# Designing a minibinder against adenosylcobinamide kinase

The target, adenosylcobinamide kinase from Bacillota: MGKGHLILVTGAARSGKSSYAEYLANLASEEVAYLATAQALDEEMEERIRLHTERRSHTWQTFEEPFNPGKVILNHYREYKVWLLDCITLLVANHLLSKVQPQDAVFISTEIEEFITREIENLINVVHTTDITLIAVTNEVGWGLVPPDPLSRAYRDIVGRANQKLAQAADDVYLVTVGIPMKLKSAANGSGS

The starting design, a helical minibinder of 81 residues: SELEEFFEKVQKLFEKVKKLLDDDDVSDDDLKEAYNLLKQAYEKLEKFLKDPKYGEPEKSLIKIFLKITSMYMDMIKKKLN

A model of the two together, with the target as the first chain:
Amino acid sequence: MGKGHLILVTGAARSGKSSYAEYLANLASEEVAYLATAQALDEEMEERIRLHTERRSHTWQTFEEPFNPGKVILNHYREYKVWLLDCITLLVANHLLSKVQPQDAVFISTEIEEFITREIENLINVVHTTDITLIAVTNEVGWGLVPPDPLSRAYRDIVGRANQKLAQAADDVYLVTVGIPMKLKSAANGSGS
Amino acid sequence: SELEEFFEKVQKLFEKVKKLLDDDDVSDDDLKEAYNLLKQAYEKLEKFLKDPKYGEPEKSLIKIFLKITSMYMDMIKKKLN
């Protein structure tokens, strides 16, 4: 089985997790593909894309893909061996918001949750079959916060399950808090081999 | 936080709107008032979305509330039809 490397970087908002993921990507290659999951008009992601474009390195390529980052990787993995995906929590939100109907404001179907989980599994499979390094940025949702409605609760739960699947598949997992990275999982340590 | 306090206010608005939509005898004036309150909530949620103080996951939660608000606005418009 061909094997790519999956690195998961998590933390709270403004923890420094995106900066650390960028640092890891720069260490891995001079040519990085940046996968932005923001939809149009997301000003924070547009600013991050603009900042990457204006950095001294001219080798970073930005792909804007709110829904199917795995397909973008499959189309370009021969050109780019290191990928930075920013971010998983927004990818989940994009899918959830695109699929909900008015009746779902009261109850979210298991079919929607299963679909989003399968999209995360597909992304993991793409990494494992293309022999690339993917650095995926995510967030911890529900850290001291209780979502007030069924849709917010579904979002929290789906993100939590996605993060657990990604962490289980990942070779390395980092938690970034107060600008300091903590390595929670390492391929060298995780196998005991 | 200011966002969490506003989410609580919007949740109470959603509960009020749901009751109005379930009431077959609701007046057009009550529906129009609810629509205006939802529009005000929508505009303030948009301001929170643009506030650089908030990142993920707060922005995704704001977008969820924007979606719910717009769905209720559409349902009120349909009932006023």

The target's site included a largely nonpolar helical surface (Leu90, Leu96, Leu97, Leu151, Tyr155), the neighboring stretch from Val100 to Ala105, and a loop bearing Asn139 and Val141. The binder met it mainly with helix 3, assisted by helix 1. All structures and changes in binding described here were computed, not measured.

## Lysine 67 to isoleucine

Changing lysine 67 to isoleucine gave a predicted loss. On helix 3, the lysine had rested against the target's Leu97 and Val100. The variant could not be placed reliably, so contacts offered no explanation, and the starting sequence remained the working design.

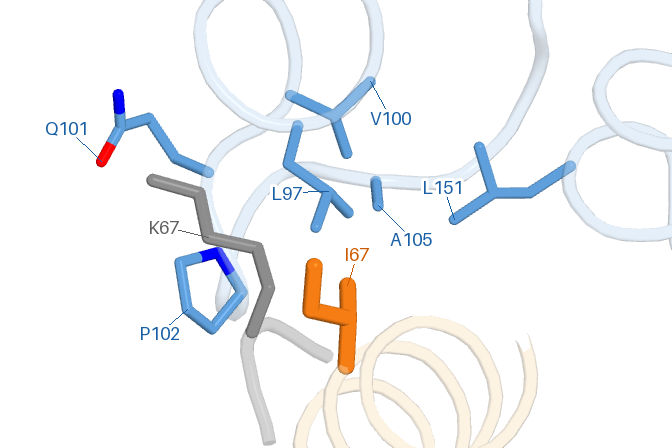
Lysine 67 to isoleucine, with the old side chain gray, the new one orange, and target residues including Leu97 and Val100 blue. Each close-up shows one of several predicted models, with close polar atoms joined by dashes; the text follows the consensus of the predictions, so the two can differ.

## Methionine 71 to glutamine

The calculation strongly favored changing methionine 71 to glutamine. One turn further along helix 3, methionine had lain against the target's Pro102 and Ala105. Glutamine kept the Pro102 contact and hydrogen-bonded to the backbone of target Val100, probably supplying a polar partner that methionine could not.

The binder also shifted, losing a backbone hydrogen bond between its Lys53 and target Arg14, while its Gln11 gained one to the backbone of target Ala105. This variant became the working design.

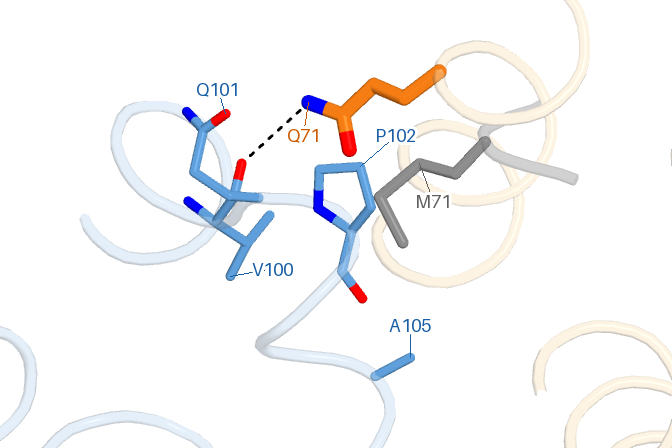
Methionine 71 to glutamine, beside target Val100, Gln101, Pro102 and Ala105.

## Phenylalanine 65 to histidine

Changing phenylalanine 65 to histidine left predicted affinity about level. Both rings touched target Leu151 from helix 3, and histidine added a hydrogen bond to target Asp149. That bond may only have repaid the cost of taking polar groups out of water. Phenylalanine stayed.

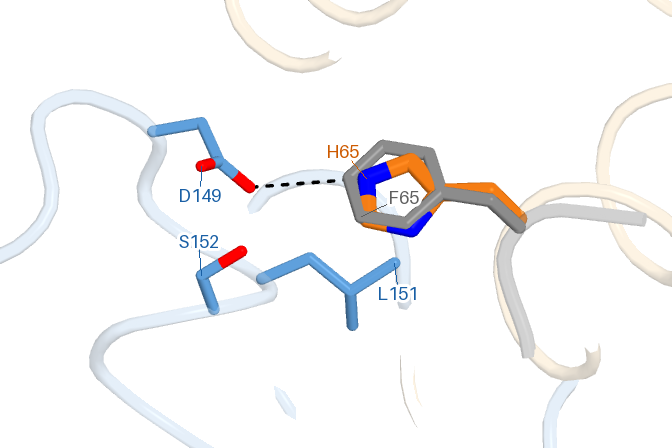
Phenylalanine 65 to histidine, near target Asp149, Leu151 and Ser152.

## Valine 17 to alanine, proline 57 to glycine, tyrosine 72 to phenylalanine

Together, these changes made no appreciable difference to predicted binding. Position 17, on helix 1, had no lasting target contact either way. On helix 3, Gly57 traded proline's packing against target Val141 and Tyr155 for a backbone hydrogen bond to Tyr155. Phe72 still touched target Pro102 but lacked the hydroxyl that had bonded to its backbone. Opposing effects may have cancelled, and none of the changes was kept.

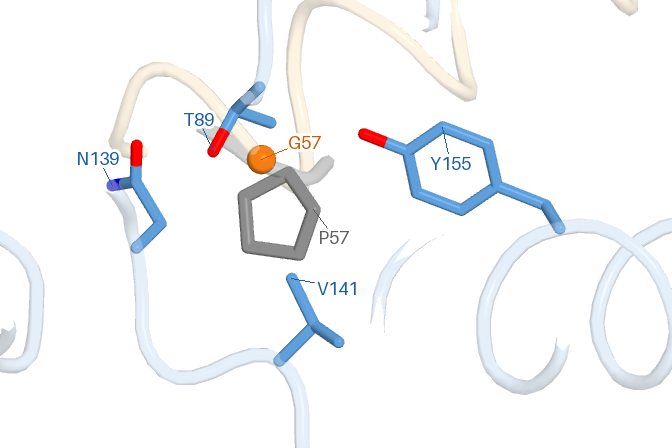
Proline 57 to glycine, with target Asn139, Val141 and Tyr155.

## Glutamate 56 to leucine, proline 57 to histidine, isoleucine 64 to leucine

Predicted affinity rose with this set of helix 3 changes. Leu56 gave up glutamate's backbone hydrogen bond to target Asn139 but lay against Thr89 as well as Leu90. His57 retained proline's contacts with target Val141 and Tyr155, and added hydrogen bonds to Tyr155 and the Glu140 backbone. Leu64 stayed on target Leu96 and Leu97, exchanging Leu151 and Tyr155 for Val100.

The binder's Lys67 also gained a hydrogen bond to the backbone of target Ser98. Histidine's ability to both pack and bond plausibly helped, but no single change could be credited. All three entered the working design.

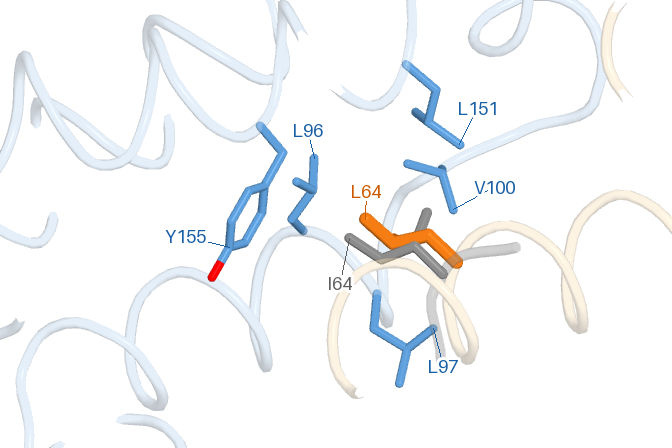
Isoleucine 64 to leucine, among target Leu96, Leu97, Val100, Leu151 and Tyr155.

## Phenylalanine 7 to alanine, glutamine 11 to tryptophan, lysine 63 to phenylalanine

The calculation disfavored this combination. On helix 1, Phe7 had only grazed the target, whereas Ala7 touched its Pro147, and Trp11 extended glutamine's contacts to target Val106, Asp149 and Leu151. On helix 3, Phe63 kept lysine's contacts with target Leu41 and Leu97 and added Asp42 and Met45.

However, the binder's His57 lost its bond to target Glu140. The new rings may have gained surface at the expense of fit elsewhere. The set was dropped.

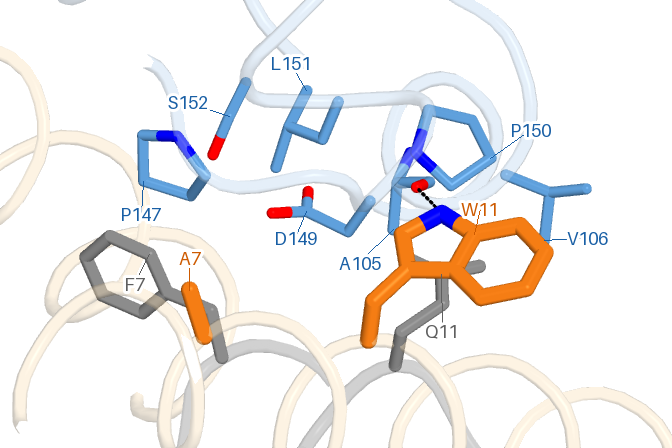
Glutamine 11 to tryptophan and phenylalanine 7 to alanine, with target Ala105, Val106, Pro147 and Pro150.

## Lysine 67 to leucine

A large predicted loss followed the change of lysine 67 to leucine, which was discarded. In the working design, lysine hydrogen-bonded to the backbone of target Leu97 and Ser98. No dependable complex emerged for the variant, but the similar result with isoleucine suggested that this position needed lysine's reach and charged tip.

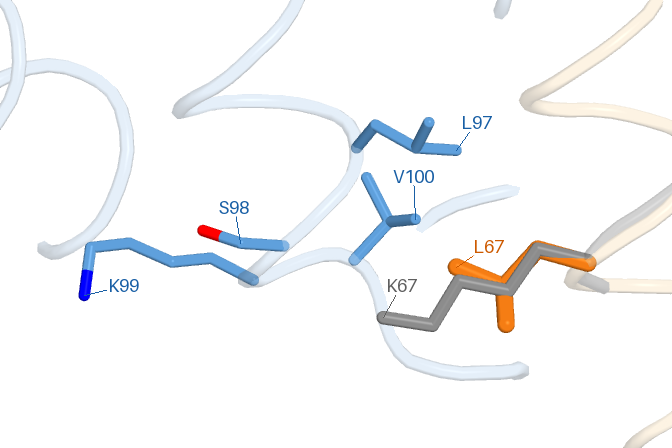
Lysine 67 to leucine, overlaid on the earlier design's pose beside target Leu97 and Ser98.

## Phenylalanine 7 to tryptophan, leucine 56 to proline, lysine 67 to glutamine

Predicted affinity fell sharply with these changes, and the binder's placement became uncertain. Trp7 enlarged a marginal contact residue, Pro56 removed the leucine lying on target Thr89 and Leu90, and Gln67 shortened and neutralized the lysine. Any of them could have contributed, and none was retained.

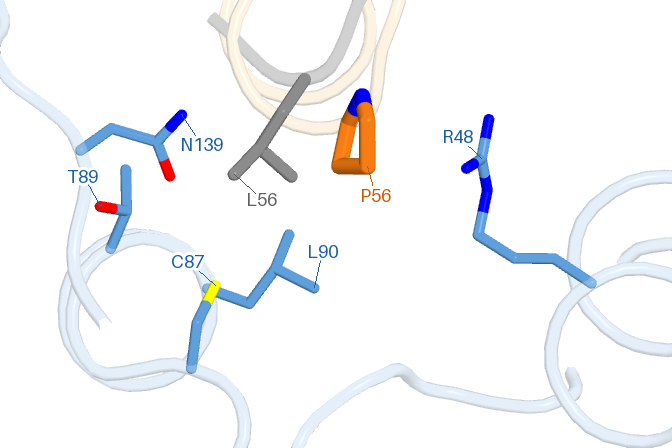
Leucine 56 to proline, near target Thr89, Leu90 and Asn139.

## Phenylalanine 7 to serine, leucine 61 to phenylalanine, leucine 64 to alanine

This variant was strongly disfavored by the calculation and set aside. Leu61, on helix 3, had fitted against target Ser152 and Tyr155, and Leu64 against Leu96, Leu97 and Val100. Crowding at 61 or a cavity at 64 was plausible, but without a trustworthy model neither could be confirmed or separated from the effect of Ser7.

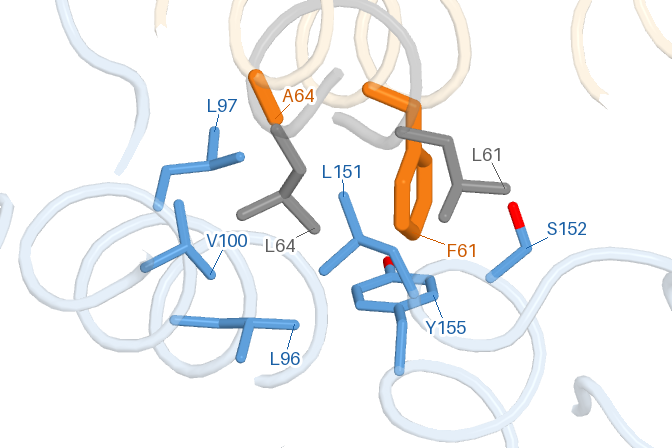
Leucine 61 to phenylalanine and leucine 64 to alanine, facing target Leu96, Leu97, Ser152 and Tyr155.

## Phenylalanine 65 to histidine, in the newer design

Predicted binding again held steady on changing phenylalanine 65 to histidine. Phenylalanine now touched target Asp149 as well as Leu151, and histidine turned the Asp149 contact into a hydrogen bond. Either ring appeared to serve, and the working design kept phenylalanine.

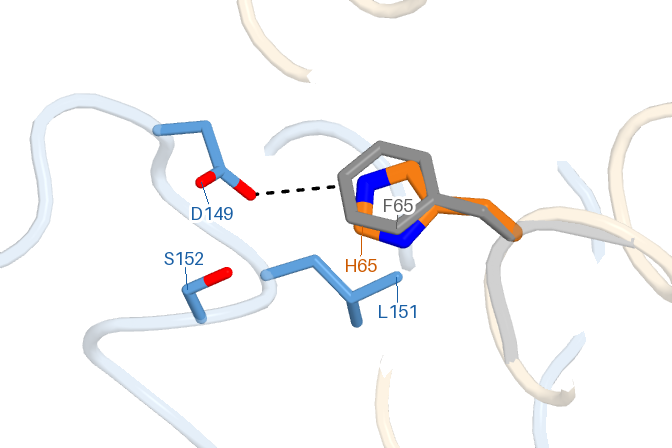
Phenylalanine 65 to histidine, alongside target Asp149 and Leu151.

## Serine 60 to aspartate

Changing serine 60 to aspartate produced a large predicted loss and was not adopted. Serine had sat against target Tyr155, one helical turn from the binder's His57. Aspartate hydrogen-bonded to that tyrosine and touched target Ala93, but His57 lost its contacts with Glu140 and Val141 and its own bond to Tyr155. A charge in this largely nonpolar spot was probably costly and may have displaced the histidine.

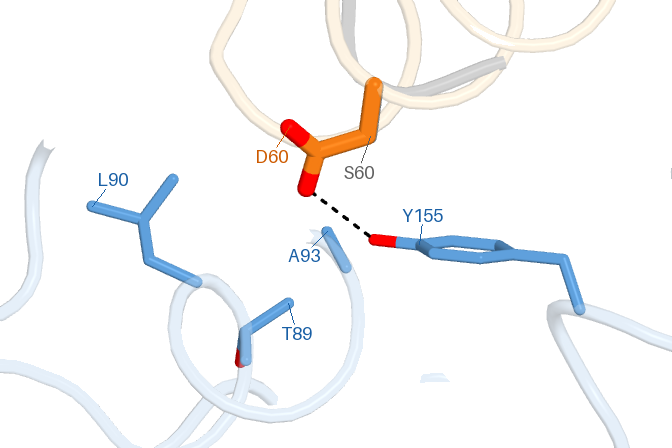
Serine 60 to aspartate, with target Leu90, Ala93 and Tyr155.

## Leucine 56 to glutamate, phenylalanine 65 to tyrosine, tyrosine 72 to phenylalanine

The result of these changes was a predicted loss. Glu56 left target Thr89 and formed a salt bridge with Arg48, Tyr65 hydrogen-bonded to target Asp149, and Phe72 gave up the bond to target Pro102. The binder's His57 again lost its hydrogen bonds. The new polar contacts apparently did not compensate, and the working design stood.

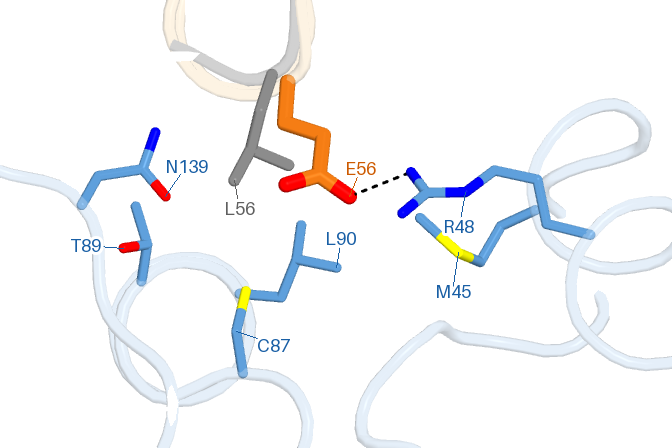
Leucine 56 to glutamate, near target Arg48, Thr89 and Leu90.

## Glutamate 8 to aspartate

The calculation was indifferent to changing glutamate 8 to aspartate. Glutamate had reached from helix 1 to target Pro148, while the shorter aspartate only brushed Pro148 and Asp149. The contact seemed to matter little, and glutamate remained.

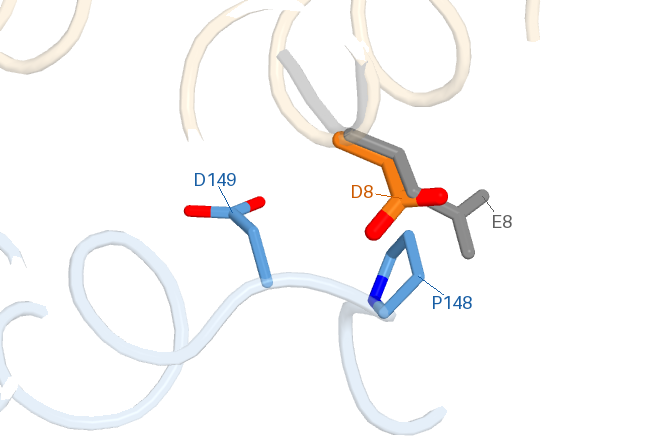
Glutamate 8 to aspartate, beside target Pro148 and Asp149.

## Serine 60 to proline

Predicted affinity fell on changing serine 60 to proline, so serine stayed. Proline touched target Ala93 as well as Tyr155, but the binder's Leu56 left target Thr89, and His57 swapped its bond to Glu140 for one to Asn139. Lacking a backbone amide hydrogen, proline may have distorted this part of helix 3.

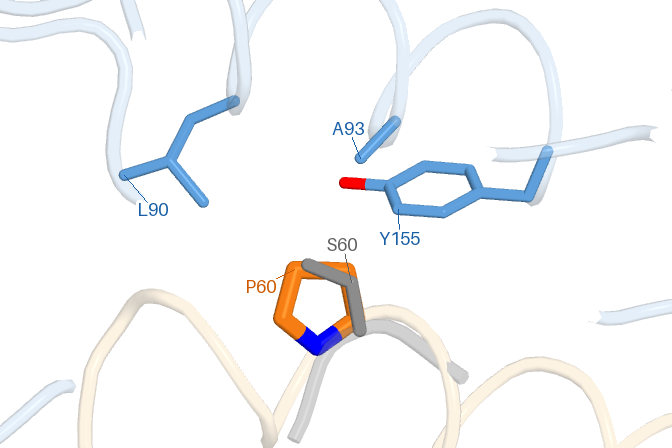
Serine 60 to proline, facing target Leu90, Ala93 and Tyr155.

## Serine 60 to threonine

Changing serine 60 to threonine was neutral in the calculation and was not carried forward. Threonine also reached target Ala93 and Tyr155, but left neighboring contacts intact. There seemed to be room for an extra methyl group, provided the residue was uncharged and preserved the backbone.

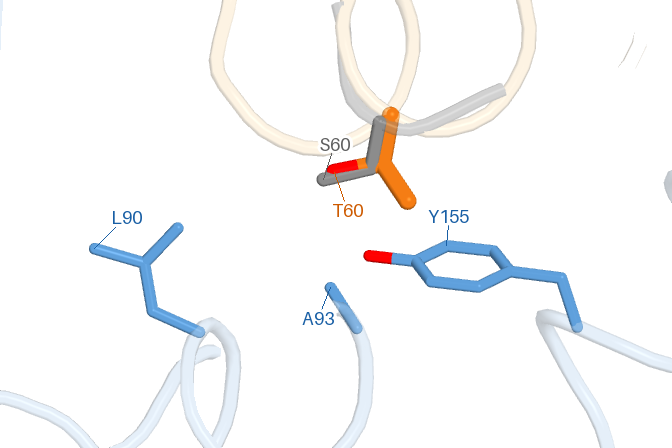
Serine 60 to threonine, with target Leu90, Ala93 and Tyr155.

## Lysine 63 to tyrosine

The calculation disfavored changing lysine 63 to tyrosine. Tyrosine kept the contacts with target Leu41 and Leu97 and hydrogen-bonded to Asp42, yet the binder's Leu56 lost target Thr89 and His57 lost Glu140 and Val141. The variant containing Phe63 had shown similar losses, suggesting that a rigid ring here nudged the helix out of place. Lysine was retained.

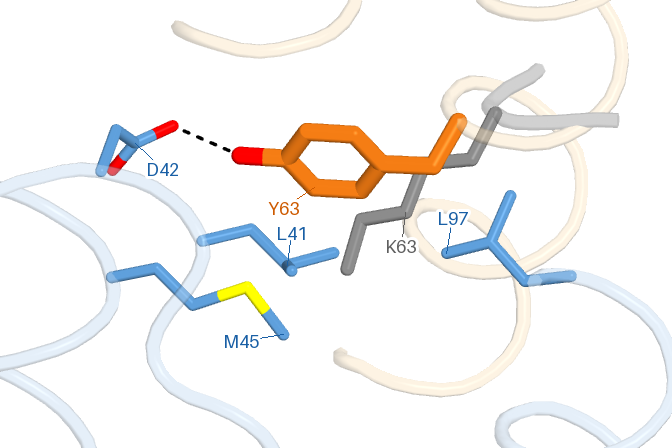
Lysine 63 to tyrosine, among target Leu41, Asp42, Met45 and Leu97.

## Lysine 63 to arginine

Changing lysine 63 to arginine gave a predicted gain. Arginine left target Leu41, stayed on Leu97, and formed salt bridges with Asp42 and Glu44, while the binder's Lys59 also reached Glu44. A flexible chain ending in a broad positive group probably suited this acidic patch better than lysine or an aromatic ring. The change joined the working design.

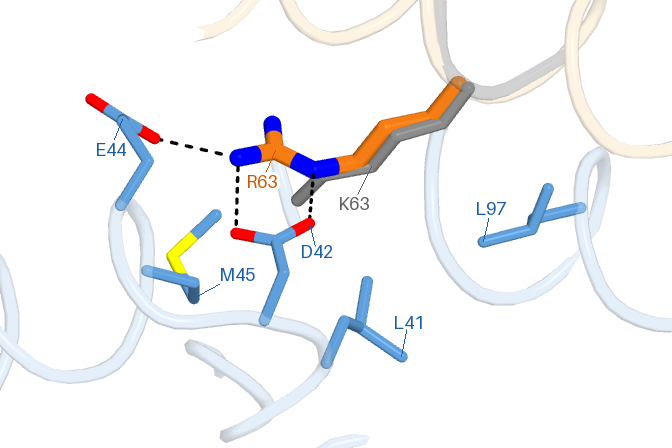
Lysine 63 to arginine, with target Asp42, Glu44 and Leu97.

## What the predictions favored

The best design overall: SELEEFFEKVQKLFEKVKKLLDDDDVSDDDLKEAYNLLKQAYEKLEKFLKDPKYGLHEKSLIRLFLKITSQYMDMIKKKLN

It carried Leu56, His57, Arg63, Leu64 and Gln71, all on helix 3. Its interface was modelled with confidence, and it showed a large predicted gain over the start.

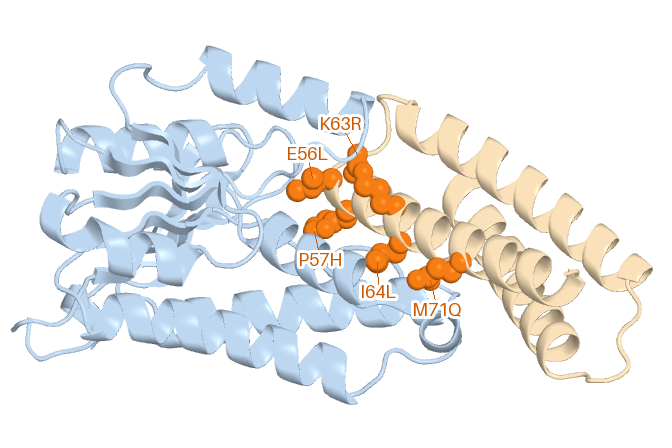
The final complex, with the target pale blue, the binder pale orange, and side chains differing from the start as orange spheres.

The predictions favored a nonpolar center, with leucines at binder positions 56, 61 and 64 covering target Leu90, Tyr155 and the Leu96–Val100 patch, although none was tested alone. Position 60 suited a small, neutral serine or threonine, and position 65 accepted phenylalanine or histidine.

Around that center, they favored polar side chains with specific partners: histidine at 57 for target Glu140 and Tyr155, arginine at 63 for Asp42 and Glu44, lysine at 67 for the Leu97 and Ser98 backbone, and glutamine at 71 for the Val100 backbone.

They argued against aspartate or proline at 60, aromatic rings at 63, and branched nonpolar residues at 67. New contacts that came at the expense of the binder's His57 bond to target Glu140 consistently accompanied a predicted loss.